# Design review: a minibinder against an Actinomycetes RNA-binding protein

The starting design is a 78-residue, three-helix minibinder that sits against a helix and nearby loops of an RNA-binding protein from Actinomycetes. Structures and binding outcomes alike are computed, not measured.

Target, possibly one domain of the protein: MYVQTSYLPATKEIRDLLTELLDRDIQVSPSTPLAPTPNNPCTVAVYVDDTLQVTSVIAFDLALSAHAGAAIGLVPVTGAQAAIEERVLSETLRENVYEVLNIAASLFNKDGATHVRLYDAHHIGNPLPGDVLARALTLGRREDLAVEVGGYGPGRLSVVLVA

Starting design: MISDEELEKGFREMAKSRSLEELKKEAENFKKKIKELKELVKKENSPELKEMLEIFEKLYKILLKIIKEEEKKEKKKQ

Here is the predicted structure of the unmutated complex.
């Protein structure tokens, strides 16, 4: 057995992970790439292999960050709605989104694939480094999804392989 | 706020792990995505889409510059 390259999760695998983690009905459909910009703030997670080389990026837009963060922490939907209106995640929601993105590392850890782990998350409201933005916009090997979190609402995510 | 210099530095760092052939394929991906975004911007007056189009156009120009530089390097090695 040997490890070769990073694994790109299938749409079904992303949906199933979120379903299990959030304990909600999750619907997914194709979307455009997320561009983390001031008009579209995103939580951006960076994943690395055992040599600390960046292998992948996951981005959640503000809406998905709020809805998934609220769902995993059993925060009422009104708490998520307030965060979206204010364009700021509470410390609780921010930590909850971090937990979701930490567990999401498992999407990449299939037999025969490079082992990866969460290195860092760039939170909504903070400047995004240029190299992280460039990696998030790498085309080719990516999944770009619209997500509906049952009982909460819509959002968008991108999963991007860079190595 | 990210400057054009920071964006170029970031993209060049990401591109270091790519072969010339992979960079050329990525350039075709960017060209296609830019065409799609231009159509979406005409259809929807969205600040997000306009920002995305601007960023992709900048990256495409940087990518073409990198490809030209790598082609020169490969000629010098021969």
């Amino acid at each position: 057995m040997y490890v070769q390259t990073s694994y790109l999760p299938a749409t079904k695998e992303i949906r199933d992970l979120l379903t299990e983690l959030l304990d909600r009905d999750i619907q997914v459909s194709p979307s455009t790439p997320l561009a983390p910009t001031p008009n579209n703030p995103c939580t951006v997670a960076v994943y690395v292999d055992d040599t600390l080389q960046v292998t992948s990026v996951i981005a959640f837009d503000l809406a998905l960050s709020a809805h998934a963060g609220a769902a995993i922490g059993l925060v009422p939907v009104t708490g998520a709605q307030a965060a979206i209106e204010e364009r700021v995640l509470s410390e609780t929601l921010r930590e909850n989104v971090y937990e979701v993105l930490n567990i999401a590392a498992s999407l990449f850890n299939k037999d025969g694939a490079t082992h990866v782990r969460l290195y860092d998350a760039h939170h909504i409201g903070n400047p995004l480094p240029g190299d992280v933005l460039a990696r998030a916009l790498t085309l080719g090997r990516r999944e770009d999804l619209a997500v509906e979190v049952g009982g909460y609402g819509p959002g968008r995510l991108s999963v991007v392989l860079v190595a | 706020m990210i400057s054009d210099e920071e964006l170029e530095k970031g993209f060049r760092e990401m591109a270091k792990s790519r072969s010339l052939e992979e960079l050329k394929k990525e350039a075709e991906n960017f060209k296609k995505k830019i065409k799609e975004l231009k159509e979406l911007v005409k259809k929807e007056n969205s600040p997000e889409l306009k920002e995305m189009l601007e960023i992709f156009e900048k990256l495409y120009k940087i990518l073409l510059k990198i490809i030209k530089e790598e082609e020169k390097k490969e000629k010098k090695k021969q």

The binder's N-terminus and first helix meet target Leu133, Ala134 and Arg135, while its second helix gathers around target Leu139. Its third helix covers target Leu137 and reaches the target's Ala35, Thr37, Asn39, Asn40 and Arg156. Each variant builds on the best design so far, and only edits that improve on it are carried forward.

## The nonpolar face of the third helix

The first edit is Phe56 to Val, replacing a ring that rests on target Leu137 and Leu139. The prediction places it far below the starting design. No reliable bound arrangement emerges, probably because valine is too short to span the two leucines.

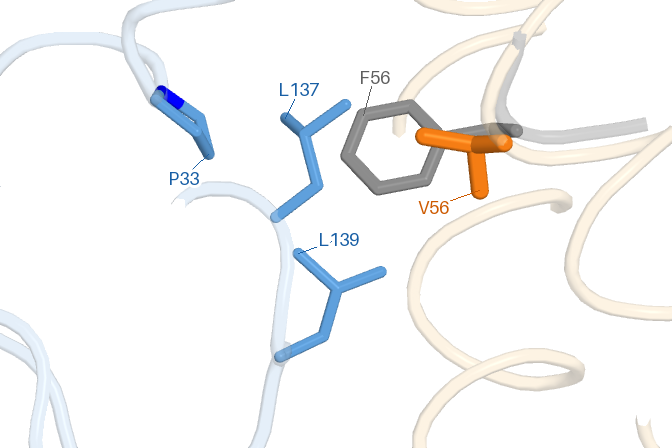
Phe56 to Val, with the old side chain gray, the new one orange, and target Pro33, Leu137 and Leu139 blue. The close-ups each come from a single predicted structure, whose polar contacts are dashed; the discussion ignores those that don't recur across predictions.

Met52 to Phe changes the residue lying against target Ala35. Following this edit, the binder is expected to bind far less tightly. The ring touches target Pro33 as well as Ala35, but binder Lys33 leaves that proline and binder Glu48 loses its salt bridge to target Arg156. A rigid ring may fit less easily here than flexible methionine.

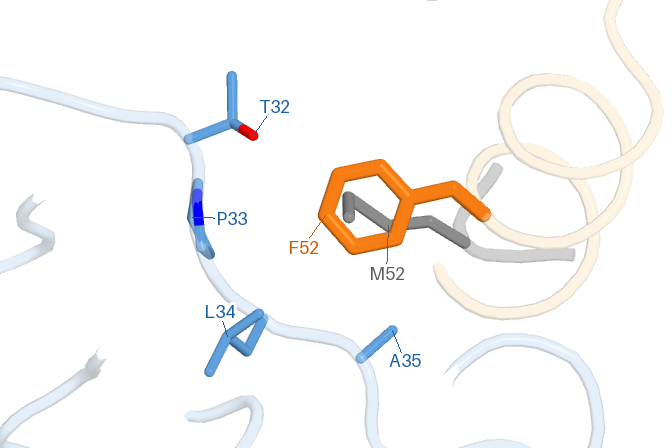
Met52 to Phe beside target Thr32, Pro33, Leu34 and Ala35.

## The target helix and surrounding loops

Gly10 to Tyr comes with Glu26 to Trp. The glycine grazes target Gly130, Asp131 and Ala134, and the glutamate lies against target Leu139 and hydrogen bonds to its backbone. Introduced together, the edits impair predicted binding. The tyrosine settles onto the glycine's three neighbours, while the tryptophan trades Leu139 for target Thr138. Binder Asn29 takes up a backbone bond to that leucine, but binder Leu7 leaves target Leu133. Either large ring could be shifting the fit.

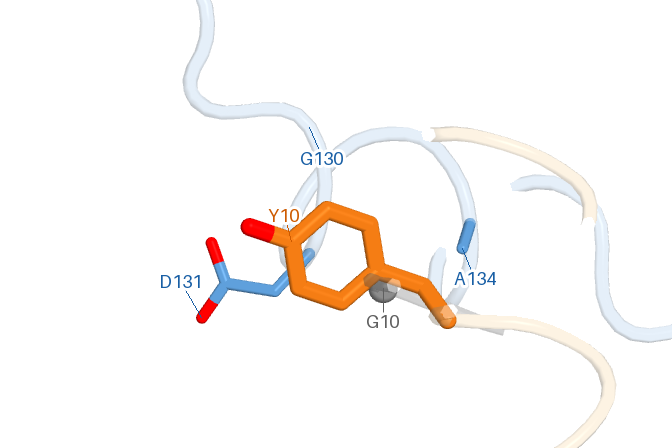
Gly10 to Tyr beside target Gly130, Asp131 and Ala134.

Consider Asn29 to Tyr with Glu51 to Arg. The asparagine touches target Leu139, and the glutamate hydrogen bonds to target Thr37 and Asn39. The pair badly hurts predicted binding, and the binder cannot be placed with confidence. Replacing a hydrogen bond acceptor with a long, positive donor is a plausible cause, though the tyrosine may contribute.

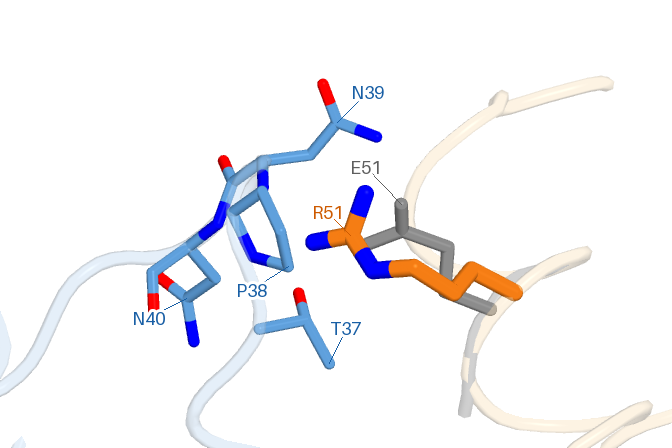
Glu51 to Arg, with the variant laid onto the earlier design's pose, near target Thr37, Pro38, Asn39 and Asn40.

## Around target Leu137 and Leu139

Lys33 to Arg keeps the charge of a side chain that contacts target Pro33 and Leu139. The computed result falls below the best design so far. Arginine holds the proline but loses the leucine, and contacts gained elsewhere do not compensate. Its broad charged tip may suit this nonpolar spot poorly.

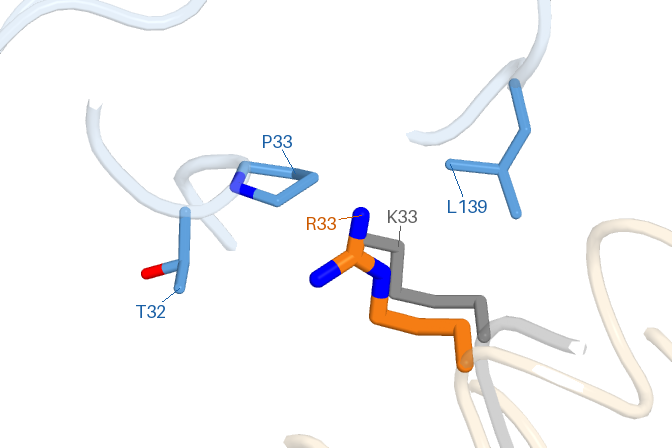
Lys33 to Arg beside target Thr32, Pro33 and Leu139.

Asn29 to Glu puts a charge on another neighbour of target Leu139. With this edit, binding is predicted to weaken. The glutamate only brushes target Leu139 and Gly140, while binder Met14 and Lys33 lose target Arg135 and Pro33 respectively. The carboxylate probably prefers water to the leucine surface.

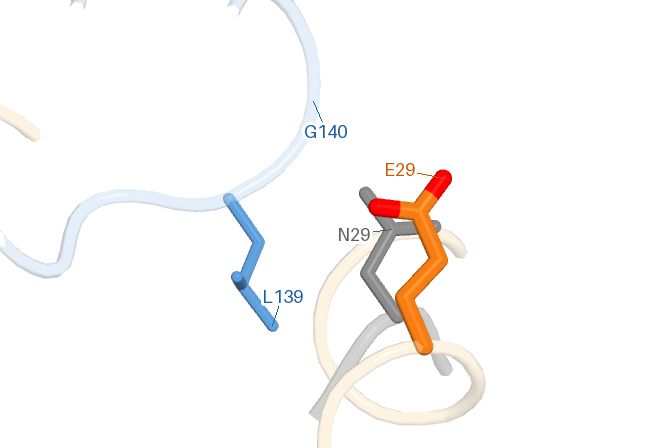
Asn29 to Glu near target Leu139 and Gly140.

Leu59 to Glu replaces a third-helix residue that leans on target Leu137. In this binder, the edit severely impairs modelled binding. No dependable complex results, likely because a charge is costly to bury against a leucine.

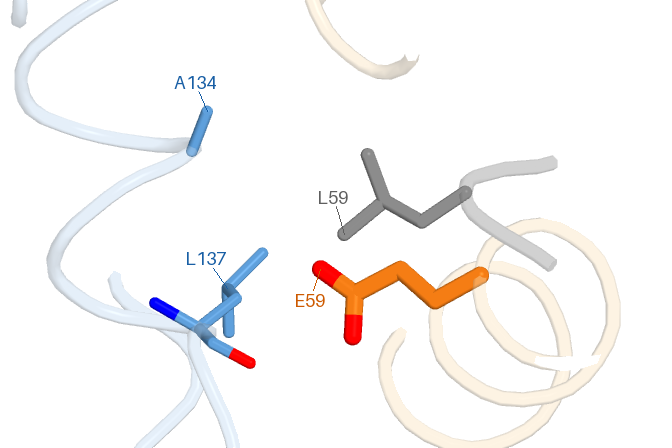
Leu59 to Glu near target Ala134 and Leu137.

## The loop after the first helix

Take Arg18 to Met, at a loop residue that skims target Thr138, Leu161 and Val162. It helps predicted binding and is carried forward. Methionine makes no lasting target contact, although distant binder Glu51 gains a hydrogen bond to the backbone of target Asn39. The local contacts do not explain the gain.

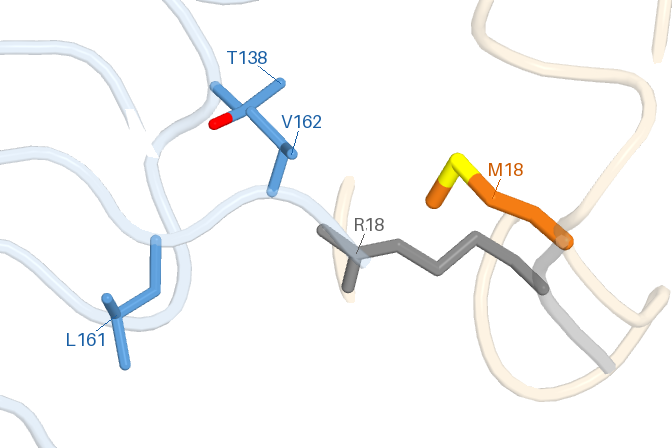
Arg18 to Met near target Thr138, Leu161 and Val162.

## The binder's N-terminus and the target's leucine patch

Ile2 to Pro is paired with Phe56 to Tyr. The isoleucine touches target Leu133, and the phenylalanine spans target Leu137 and Leu139. The prediction puts this variant above the best design so far, and both edits stay. Proline adds a contact with target Gly130, and binder Pro47 now meets target Asn39. Tyrosine keeps both leucines and hydrogen bonds to the backbone of target Leu137. Adding a polar bond without giving up packing is a likely benefit, but neither edit is isolated.

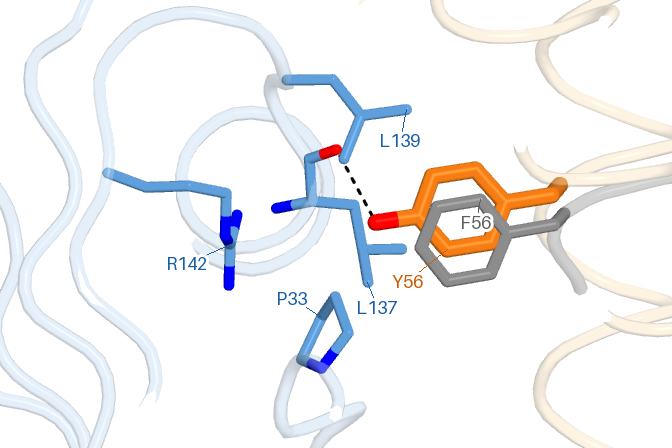
Phe56 to Tyr among target Pro33, Leu137, Leu139 and Arg142.

Asn29 to Tyr and Tyr56 to Leu change two residues touching target Leu139, the latter also bonded to target Leu137. After these edits, the binder is expected to hold less tightly. Binder Tyr29 covers target Leu139 and Gly140, whereas binder Leu56 retains only its packing against target Leu137. Losing the ring's reach and hydrogen bond may explain the decline, although either edit could be responsible.

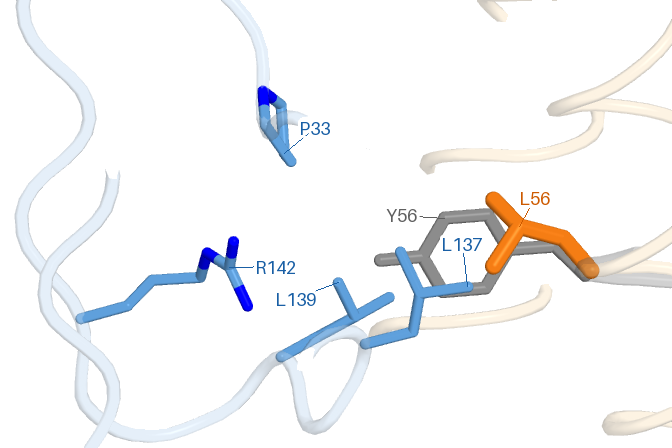
Tyr56 to Leu among target Pro33, Leu137, Leu139 and Arg142.

Tyr56 to Glu alters that position alone, where the ring covers both target leucines and makes its backbone bond. Once introduced, it greatly impairs predicted binding. The binder finds no convincing placement, which suggests that a charged group cannot stand in for a ring on this patch.

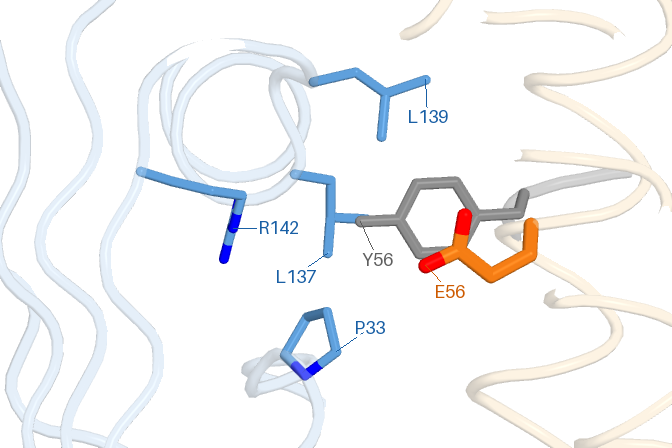
Tyr56 to Glu among target Pro33, Leu137, Leu139 and Arg142.

## The first helix and the target's asparagine loop

Now consider Met14 to Arg with Glu48 to Leu. The methionine rests on target Arg135, while the glutamate hydrogen bonds to target Asn40 and pairs with target Arg156. The combination sharply hurts computed binding. The new arginine bonds to target Thr138 and the leucine touches target Asn39, but binder Pro47 and Glu51 each lose a contact with that asparagine. Removing the acid's polar contacts could be costly, as could placing a positive charge near target Arg135.

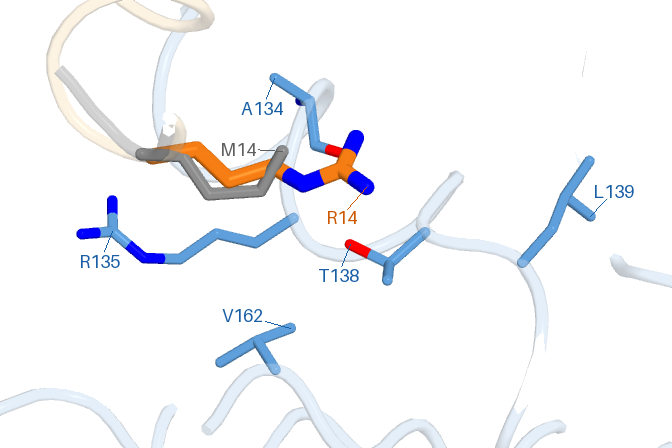
Met14 to Arg near target Ala134, Arg135, Thr138, Leu139 and Val162.

Ser17 to Thr adds a methyl group to a residue with no persistent target contact. The prediction places it about level with the best design so far, and it is not kept. Threonine merely grazes target Val162, probably too lightly to matter.

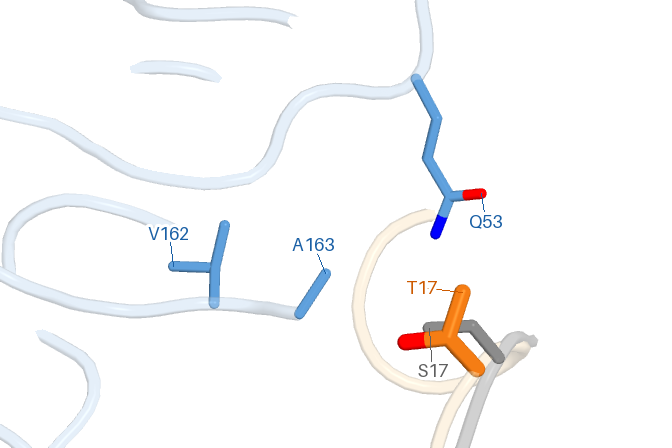
Ser17 to Thr near target Gln53, Val162 and Ala163.

Asn29 to Trp accompanies Glu48 to Gln. The asparagine touches target Leu139, and the glutamate engages target Asn40 and Arg156. Following these edits, predicted binding is much weaker. Tryptophan stays on the leucine. Glutamine contacts target Asn39 and Asn40 and bonds to the former's backbone, but forms no salt bridge. This again suggests value in the acid, though the bulky tryptophan may share the blame.

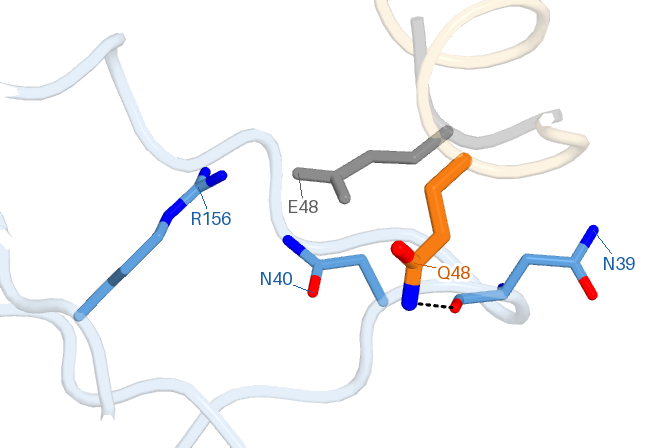
Glu48 to Gln beside target Asn39, Asn40 and Arg156.

## The second helix against target Pro33 and Leu139

Lys33 to Tyr comes with Leu59 to Ala. The lysine contacts target Pro33 and Leu139, and the leucine contacts target Leu137. Together, the edits improve predicted binding, and both are carried forward. Tyrosine keeps both of lysine's partners. Alanine hardly reaches target Leu137, but binder Phe11 and Phe30 now do, and binder Glu26 gains a backbone bond to target Gly140. The smaller residue may let neighbouring rings close in, although the two edits' effects cannot be separated.

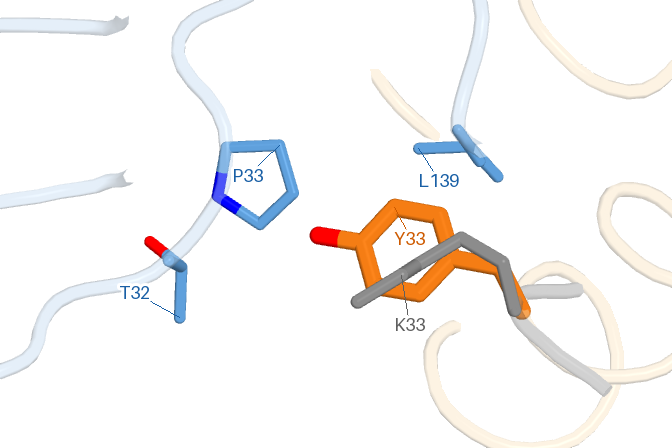
Lys33 to Tyr beside target Thr32, Pro33 and Leu139.

Turn to Met18 to His with Tyr33 to Leu. The methionine has no stable target partner, and the tyrosine lies on target Pro33 and Leu139. The pair leaves predicted binding about unchanged and is not adopted. Histidine brushes target Val162, and leucine keeps only target Leu139. Binder Met52 picks up the proline, perhaps offsetting packing lost by binder Met14 and Phe30.

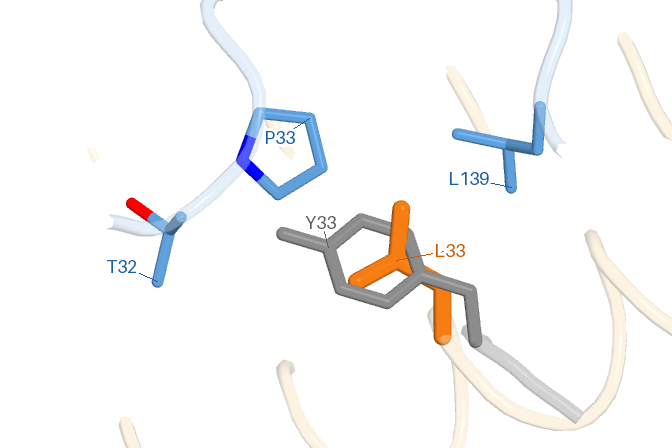
Tyr33 to Leu beside target Thr32, Pro33 and Leu139.

Phe30 to Leu shrinks a side chain lying across target Leu137, Thr138 and Leu139. Its computed binding roughly matches the best design so far, so phenylalanine stays. Leucine retains only target Leu139, and binder Glu48 loses its packing with target Asn40 and its salt bridge. New contacts from binder Glu13 to target Asp131 and from binder Glu51 to target Pro38 may compensate.

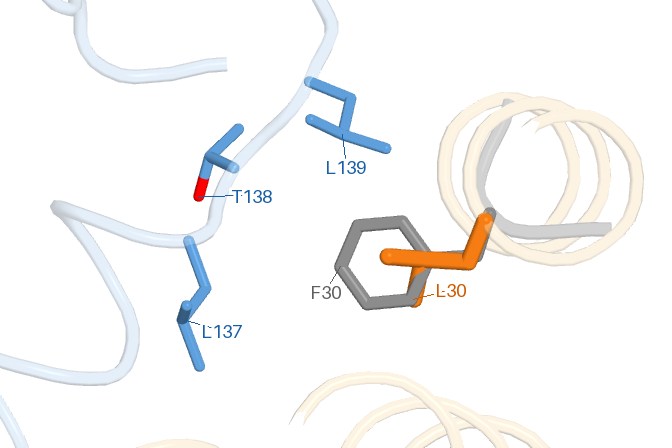
Phe30 to Leu beside target Leu137, Thr138 and Leu139.

## The rim of the interface

Glu13 to Asp and Glu22 to Ser change two residues that have no consistent contact with the target. With both in place, the binder is expected to bind about as tightly as before, and neither is kept. Aspartate just reaches target Arg135 and serine makes no lasting contact, as would suit peripheral positions.

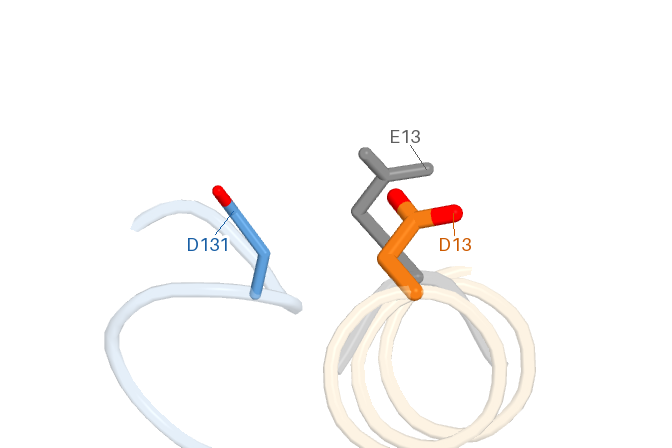
Glu13 to Asp near target Asp131.

## The whole interface

The best design overall carries Ile2 to Pro, Arg18 to Met, Lys33 to Tyr, Phe56 to Tyr and Leu59 to Ala. It is predicted to bind far better than the starting design, with a confidently modelled interface.

Final design: MPSDEELEKGFREMAKSMSLEELKKEAENFKKYIKELKELVKKENSPELKEMLEIYEKAYKILLKIIKEEEKKEKKKQ

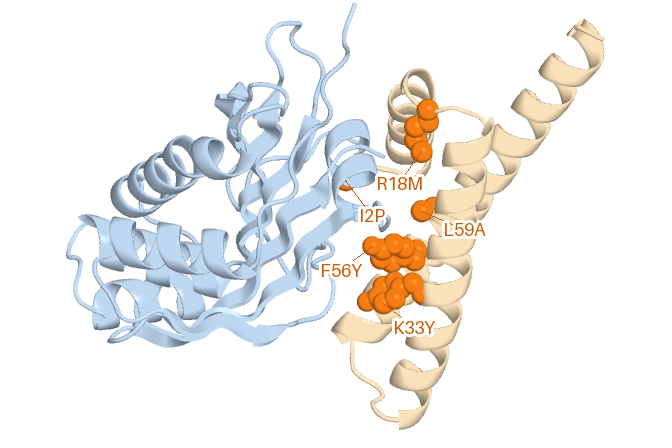
The final complex, with the target pale blue, the binder pale orange, and side chains that differ from the start as orange spheres.

The predictions favor a nonpolar cover over target Leu137 and Leu139, with hydrogen bonds to the nearby backbone from binder Tyr56 and Glu26. Binder position 56 does best with an aromatic ring, while leucine appears tolerated at positions 30 and 33. Position 59 can be small, at least alongside binder Tyr33. Binder Pro2, Leu7, Phe11 and Met14 extend the nonpolar face along the target helix, and position 18 does better as methionine than as arginine.

At the target's asparagine loop, the predictions favor keeping binder Glu48 and Glu51, with flexible Met52 beside them. The case for both acids rests on paired edits, and the salt bridge to target Arg156 is lost in one variant without clear cost. Binder Asn29 is also best retained, since every variant that replaces it fares worse. The clearest choices to avoid in the binder are glutamate at 29, 56 or 59, valine at 56, phenylalanine at 52 and arginine at 33.